The binder covers a largely helical surface of a bacterial DUF3291 domain-containing protein, where exposed aromatic and aliphatic side chains lie among charged ones beside a few strand residues. Structures and effects on binding are all computed with a model rather than measured.

Target: MSYISITGLKPKGIIGFFRFWRFAIPSFEQAKKAKGIQFCEVKRIQGHQCTLTVWESRDAMLDFMRSGVHLKAMKSFRRIATGRTFGYESESIPTWAEAFKLLQEKGKYY

Starting minibinder, 87 residues: SAKGLSPADRLAQFLAQQLYAAAKEDKGFKKVAKKLEKLFEKYENVTAKEFVKILEDFANNDKDISKELKDHILSFIKTFKKAFGLQ

Backbone model:
């Protein structure tokens, strides 16, 4: 059983793009090296910057989210982007079509 | 997955596409946004080094760019270069 995390973000304008990715790039690089990460991919879908990560467990994902780099990105996040996130347990990795549908149907704004 | 491109190159391609989308929506920077849009309009296979150079040249040489936007671009480039070990 793996934990699936789906995020879709839209930076606020062109300045928001540069501000968002200045914080997001280090977080993304740390995610690829995080303990318990199994899969990490990004895709642009209908104007949203979407991230799909798969973790050995929910605890592994939470440990990453509490890390200094990711926490710093989250603190800046609301001022420079709008977005949704959704997480769930699964035995299989969703396709991007499935992931985006789940994000739209069940994603929580933040 | 990469089609003969490094992970850094794939991210640069993704970021160029996102910049193009952001530029189209930024009414406060219309003239600069149009230039950036055109700069990346045909972007499909840009290496990480090419992506950085394109943005750096634009930020340093464009006559319409505000100091605020220039500073954001250069700060972003610094972070991107550090993440991927670029000069």

Helices 1 and 4 of the binder supply most of the contacts. All mutations are in the binder, and each mutant is built on and compared with the running best, initially the starting design.

## Mutant 1

L39E with A83T gives a predicted gain and becomes the running best. On helix 4, A83 only grazes target I25 and E29, whereas the larger threonine packs against both. Position 39, on helix 2, makes no lasting target contact as either residue. The added packing is a plausible cause, but neither mutation is tested alone.

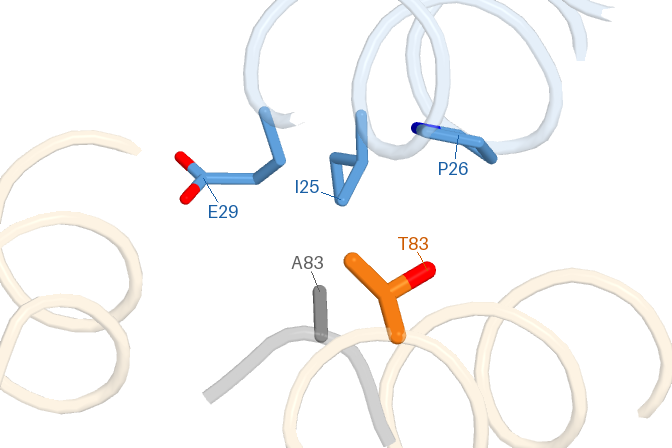
A83T beside target I25, P26 and E29, with the old side chain gray, the new one orange and target residues blue. Throughout, dashed lines are the polar contacts of just the one model drawn; a bond that most other predictions lack is treated as absent in the text.

## Mutant 2

H72R with I73H leaves predicted binding about the same and is not kept. Both helix 4 positions retain their partners: target I15 and R19 for 72, and target F18 for 73. The new arginine brings a positive charge close to target R19, with no evident net penalty.

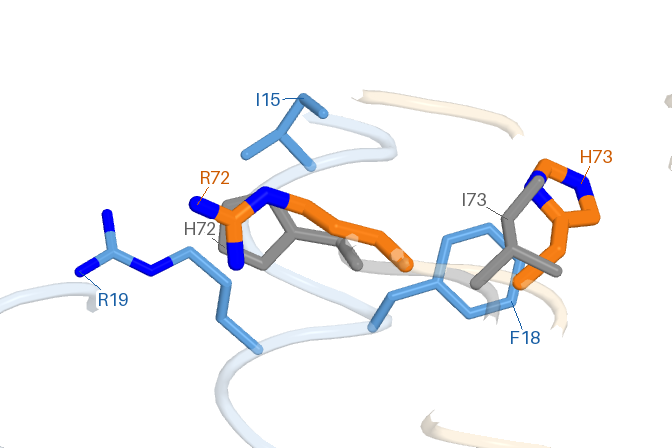
H72R and I73H with target I15, F18 and R19.

## Mutant 3

F76M is predicted to bind far worse and is discarded. From helix 4, the phenylalanine touches target F18, W21, R22 and I25. Methionine keeps only F18 and I25 of these, and the binder shifts. A flexible hydrophobic chain apparently cannot replace the broad, rigid ring.

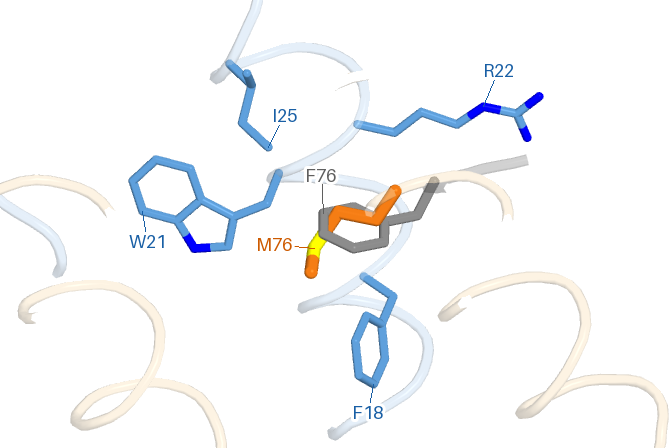
F76M with target F18, W21, R22 and I25.

## Mutant 4

F76V with F80V causes a large predicted loss and is dropped. Neither valine holds a target contact, so the packing of binder F76 is gone, along with that of binder F80 against target I25. The binder moves, probably because the short side chains cannot span the gap.

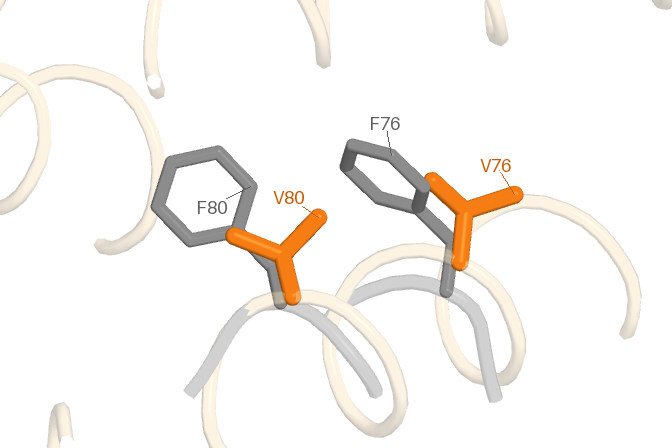
F76V and F80V, with the old binder laid onto the new pose and no target residue near enough to draw.

## Mutant 5

L11M with S75E is computed to be favorable, and both mutations are carried forward. On helix 1, methionine keeps leucine's contact with target I25 and also reaches target F28. On helix 4, glutamate adds a salt bridge to target R22, which serine merely rested against. Either could contribute.

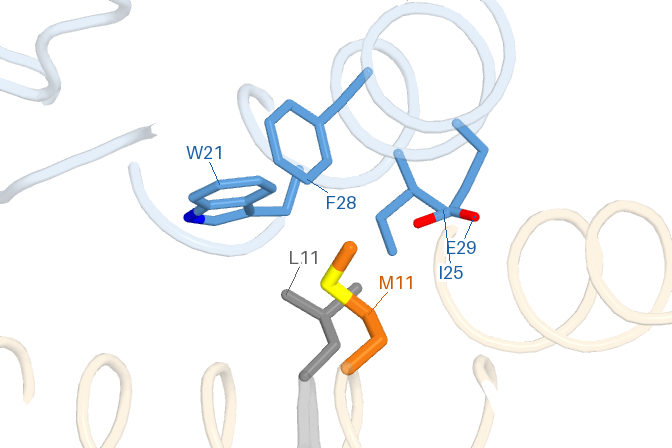
L11M with target W21, I25, F28 and E29.

## Mutant 6

M11Q with Q18W makes little predicted difference, so the running best stands. Glutamine at 11 touches target I25 but loses F28. Tryptophan at 18, also on helix 1, retains target F17 and R44, adds P11 and hydrogen-bonds to Q49. Several neighboring binder residues lose hydrophobic contacts, so gains and losses may cancel.

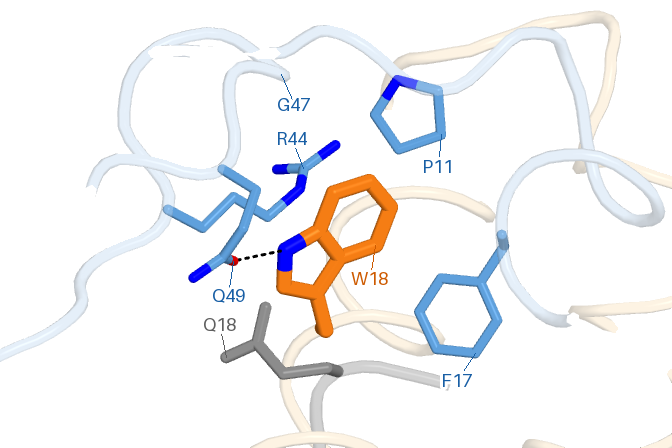
Q18W with target P11, F17, R44 and Q49.

## Mutant 7

F29Q with H72D is computed to be roughly neutral and is not adopted. In a binder loop, glutamine at 29 touches target I14 and I15 as phenylalanine did. Aspartate at 72 gives up target I15 but forms a salt bridge with target R19, as does binder E68. With mutant 2, this suggests that charge at 72 matters little.

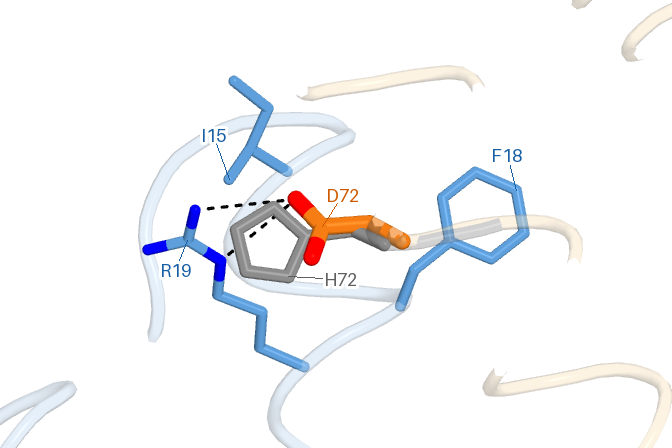
H72D with target I15, F18 and R19.

## Mutant 8

F76M with F80E is a far poorer predicted binder and is rejected. The model finds no reliable placement for it, so new contacts cannot be described. F76M is already costly alone, and a carboxylate replacing the ring against target I25 may add to the damage.

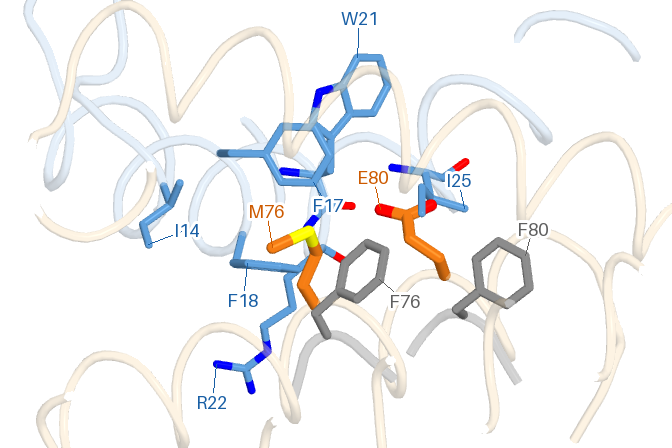
F76M and F80E laid onto the earlier design's pose, near target F18, W21, R22 and I25.

## Mutant 9

A33L brings a large predicted loss and is set aside. The alanine, on helix 2, sits against target I14, and with leucine the binder has no dependable docked position. The larger side chain may crowd the interface or the binder's own core.

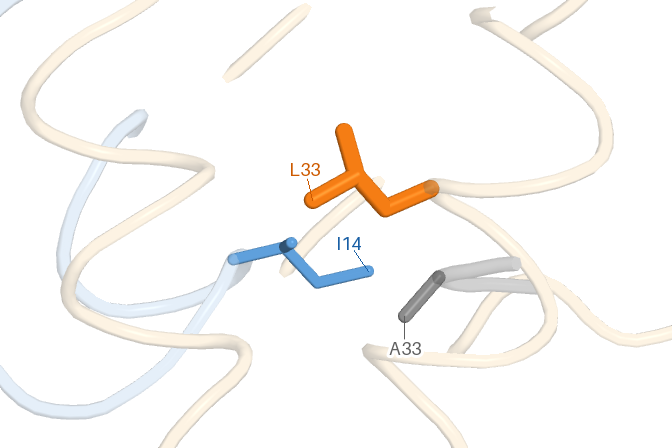
A33L laid onto the earlier design's pose, beside target I14.

## Mutant 10

F14Y with Q18G is predicted to bind worse and is not retained. On helix 1, tyrosine keeps target W21 and V42, adds K43 and R44, and hydrogen-bonds to Q49. Glycine, however, scarcely reaches target F17 and R44, which glutamine packed against. That lost packing, or glycine's tendency to weaken helices, may outweigh the new contacts.

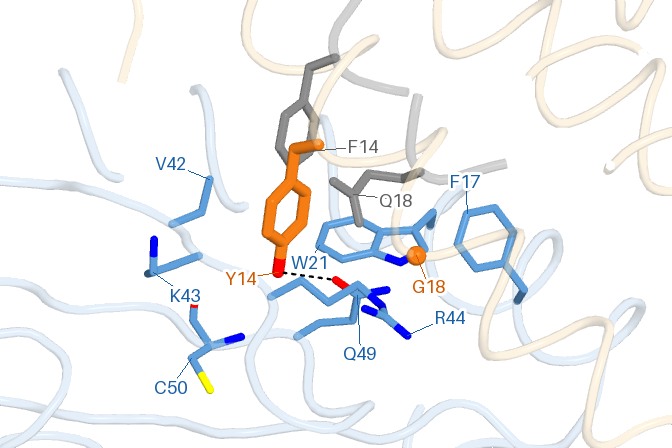
F14Y and Q18G with target F17, W21, V42, K43, R44 and Q49.

## Mutant 11

L69Q with F76W is computed to be strongly unfavorable and is discarded. On helix 4, glutamine at 69 keeps target I14 and I15 but loses F18, while tryptophan retains all the partners of binder F76. Binder D26 trades its backbone hydrogen bond from target I14 to G13. A polar group in this hydrophobic patch or an oversized ring could be responsible.

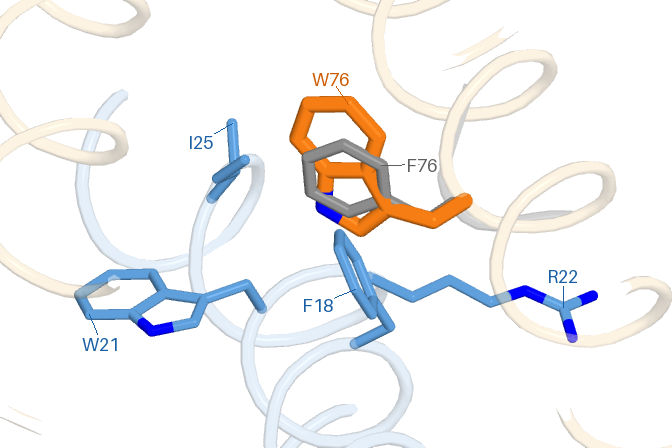
F76W with target F18, W21, R22 and I25.

## Mutant 12

L19F yields no clear predicted gain or loss, and leucine stays. This helix 1 position packs against target F17 and F18, and phenylalanine adds target I14. There seems to be room for a larger hydrophobic group, but no benefit from it.

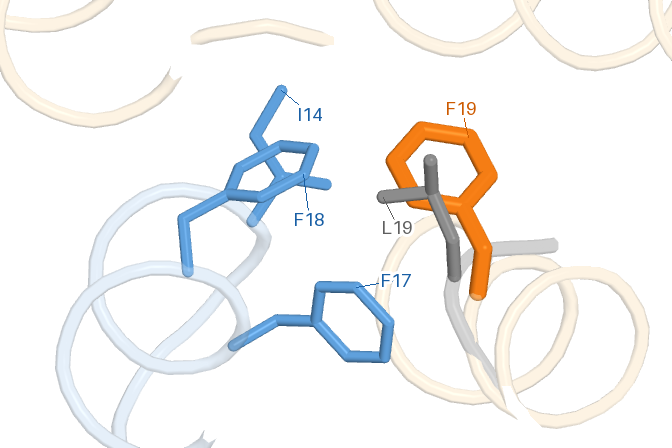
L19F with target I14, F17 and F18.

## Mutant 13

E75L is predicted to bind about as well as the running best, which is unchanged. Leucine still lies against target R22 but cannot form a salt bridge. The charge pair introduced in mutant 5 therefore appears dispensable, at least when a sizable side chain remains.

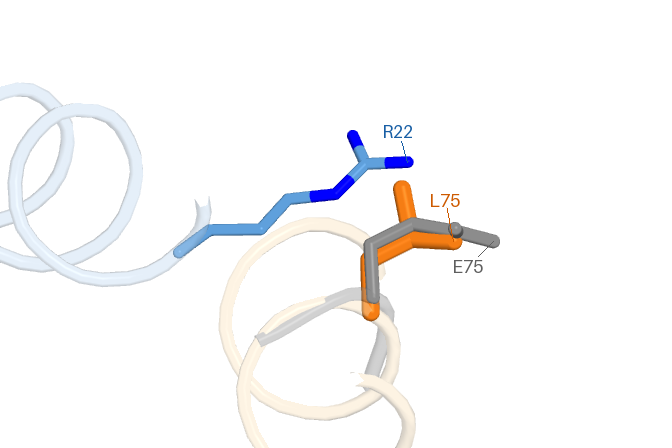
E75L with target R22.

## Mutant 14

A22V is a better predicted binder and becomes the running best. On helix 1, alanine touches only target F17, while valine also reaches target G13 and I14. Binder Q18 gains a hydrogen bond to target W21, and binder F29 loses target I14. The extra methyl groups probably fill a small gap at the edge of the hydrophobic patch.

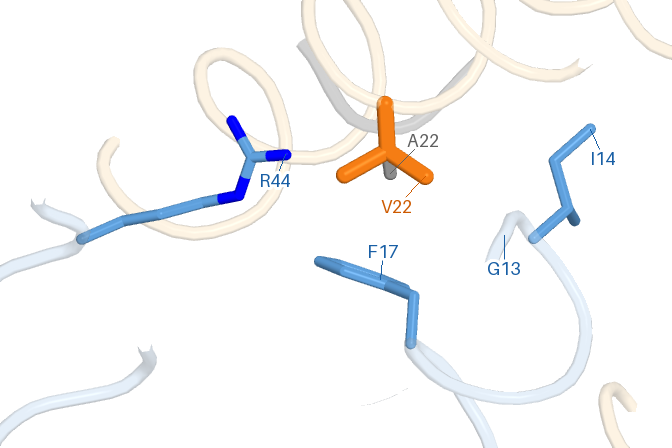
A22V with target G13, I14, F17 and R44.

## Mutant 15

A23L with T79S is predicted to bind much worse and is dropped. On helix 1, leucine packs against target I14, which alanine only brushed. On helix 4, serine keeps target R22 and hydrogen-bonds to its backbone, but loses target P26. The bond from binder Q18 to target W21 also disappears. These modest changes do not readily explain so large a loss.

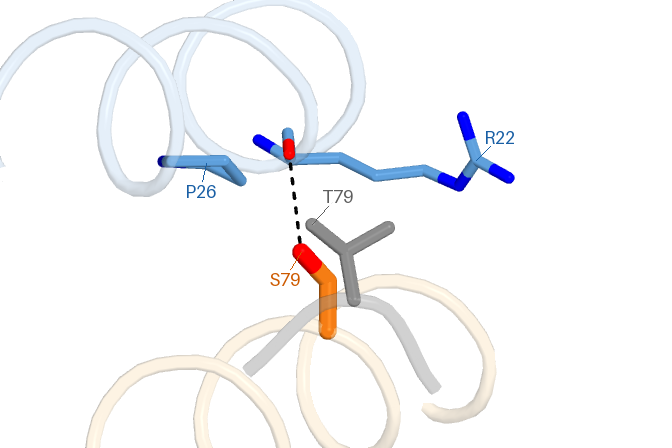
T79S with target R22 and P26.

## Mutant 16

L19R with F76Y produces a large predicted loss and is not kept. No trustworthy complex emerges. The mutations put a charge where leucine met target F17 and F18, and a hydroxyl on the central ring at 76. Either could be costly to bury.

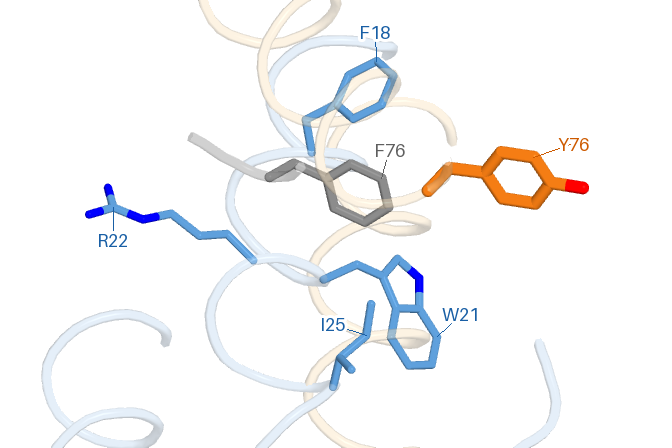
F76Y laid onto the earlier design's pose, near target F18, W21, R22 and I25.

## Mutant 17

A23D is computed to be highly unfavorable and is rejected. Alanine makes only slight contact with target I14, yet the aspartate mutant cannot be docked with confidence. Together with mutant 15, this suggests a tight site that accommodates little more than a methyl group.

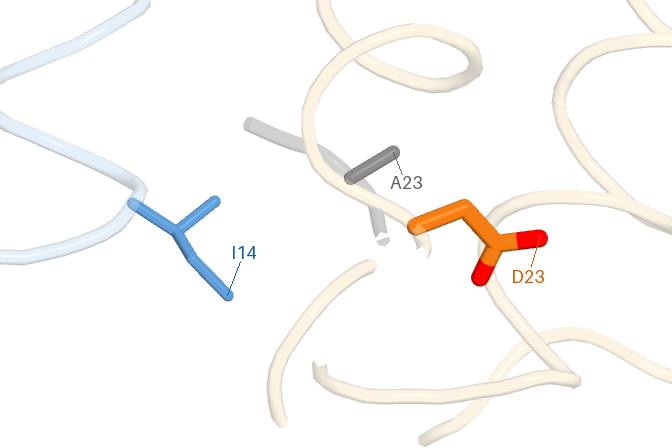
A23D with target I14.

## Best design and target preferences

The best design overall is mutant 14, which carries L11M, A22V, L39E, S75E and A83T. It is predicted to bind far better than the starting design, with a confidently modelled interface.

Final sequence: SAKGLSPADRMAQFLAQQLYAVAKEDKGFKKVAKKLEKEFEKYENVTAKEFVKILEDFANNDKDISKELKDHILEFIKTFKKTFGLQ

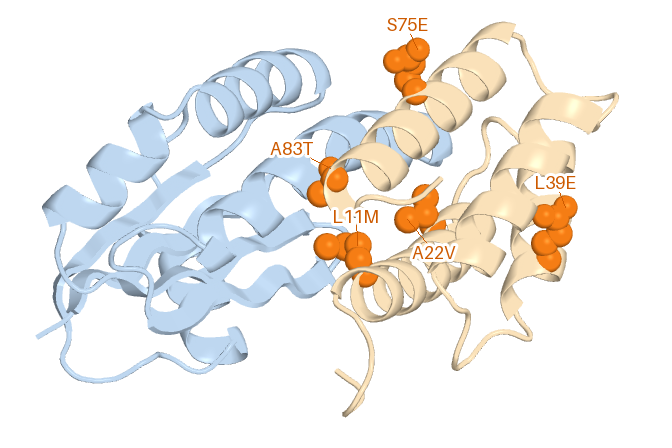
The final complex, with the target pale blue, the binder pale orange and side chains that differ from the start as orange spheres.

The predictions favor close hydrophobic packing over target I14, F17, F18, W21 and I25. Phenylalanine at binder position 76 is central: every mutant replacing it fares far worse, although only methionine is tested alone. Around it, the favored design has binder F14, L15, L69 and F80, with leucine or phenylalanine acceptable at 19. Binder Q18 and D26 supply hydrogen bonds, and position 18 seems to need a substantial side chain.

Predicted gains accompany modest extensions at the edges: valine at binder position 22 and, with less certain credit, methionine at 11 and threonine at 83. Salt bridges from binder positions 72 and 75 to target R19 and R22 appear optional. The predictions argue against enlarging binder A23 or A33 near target I14 and, on the evidence of double mutants only, against polar or charged residues at binder positions 19, 69 and 80.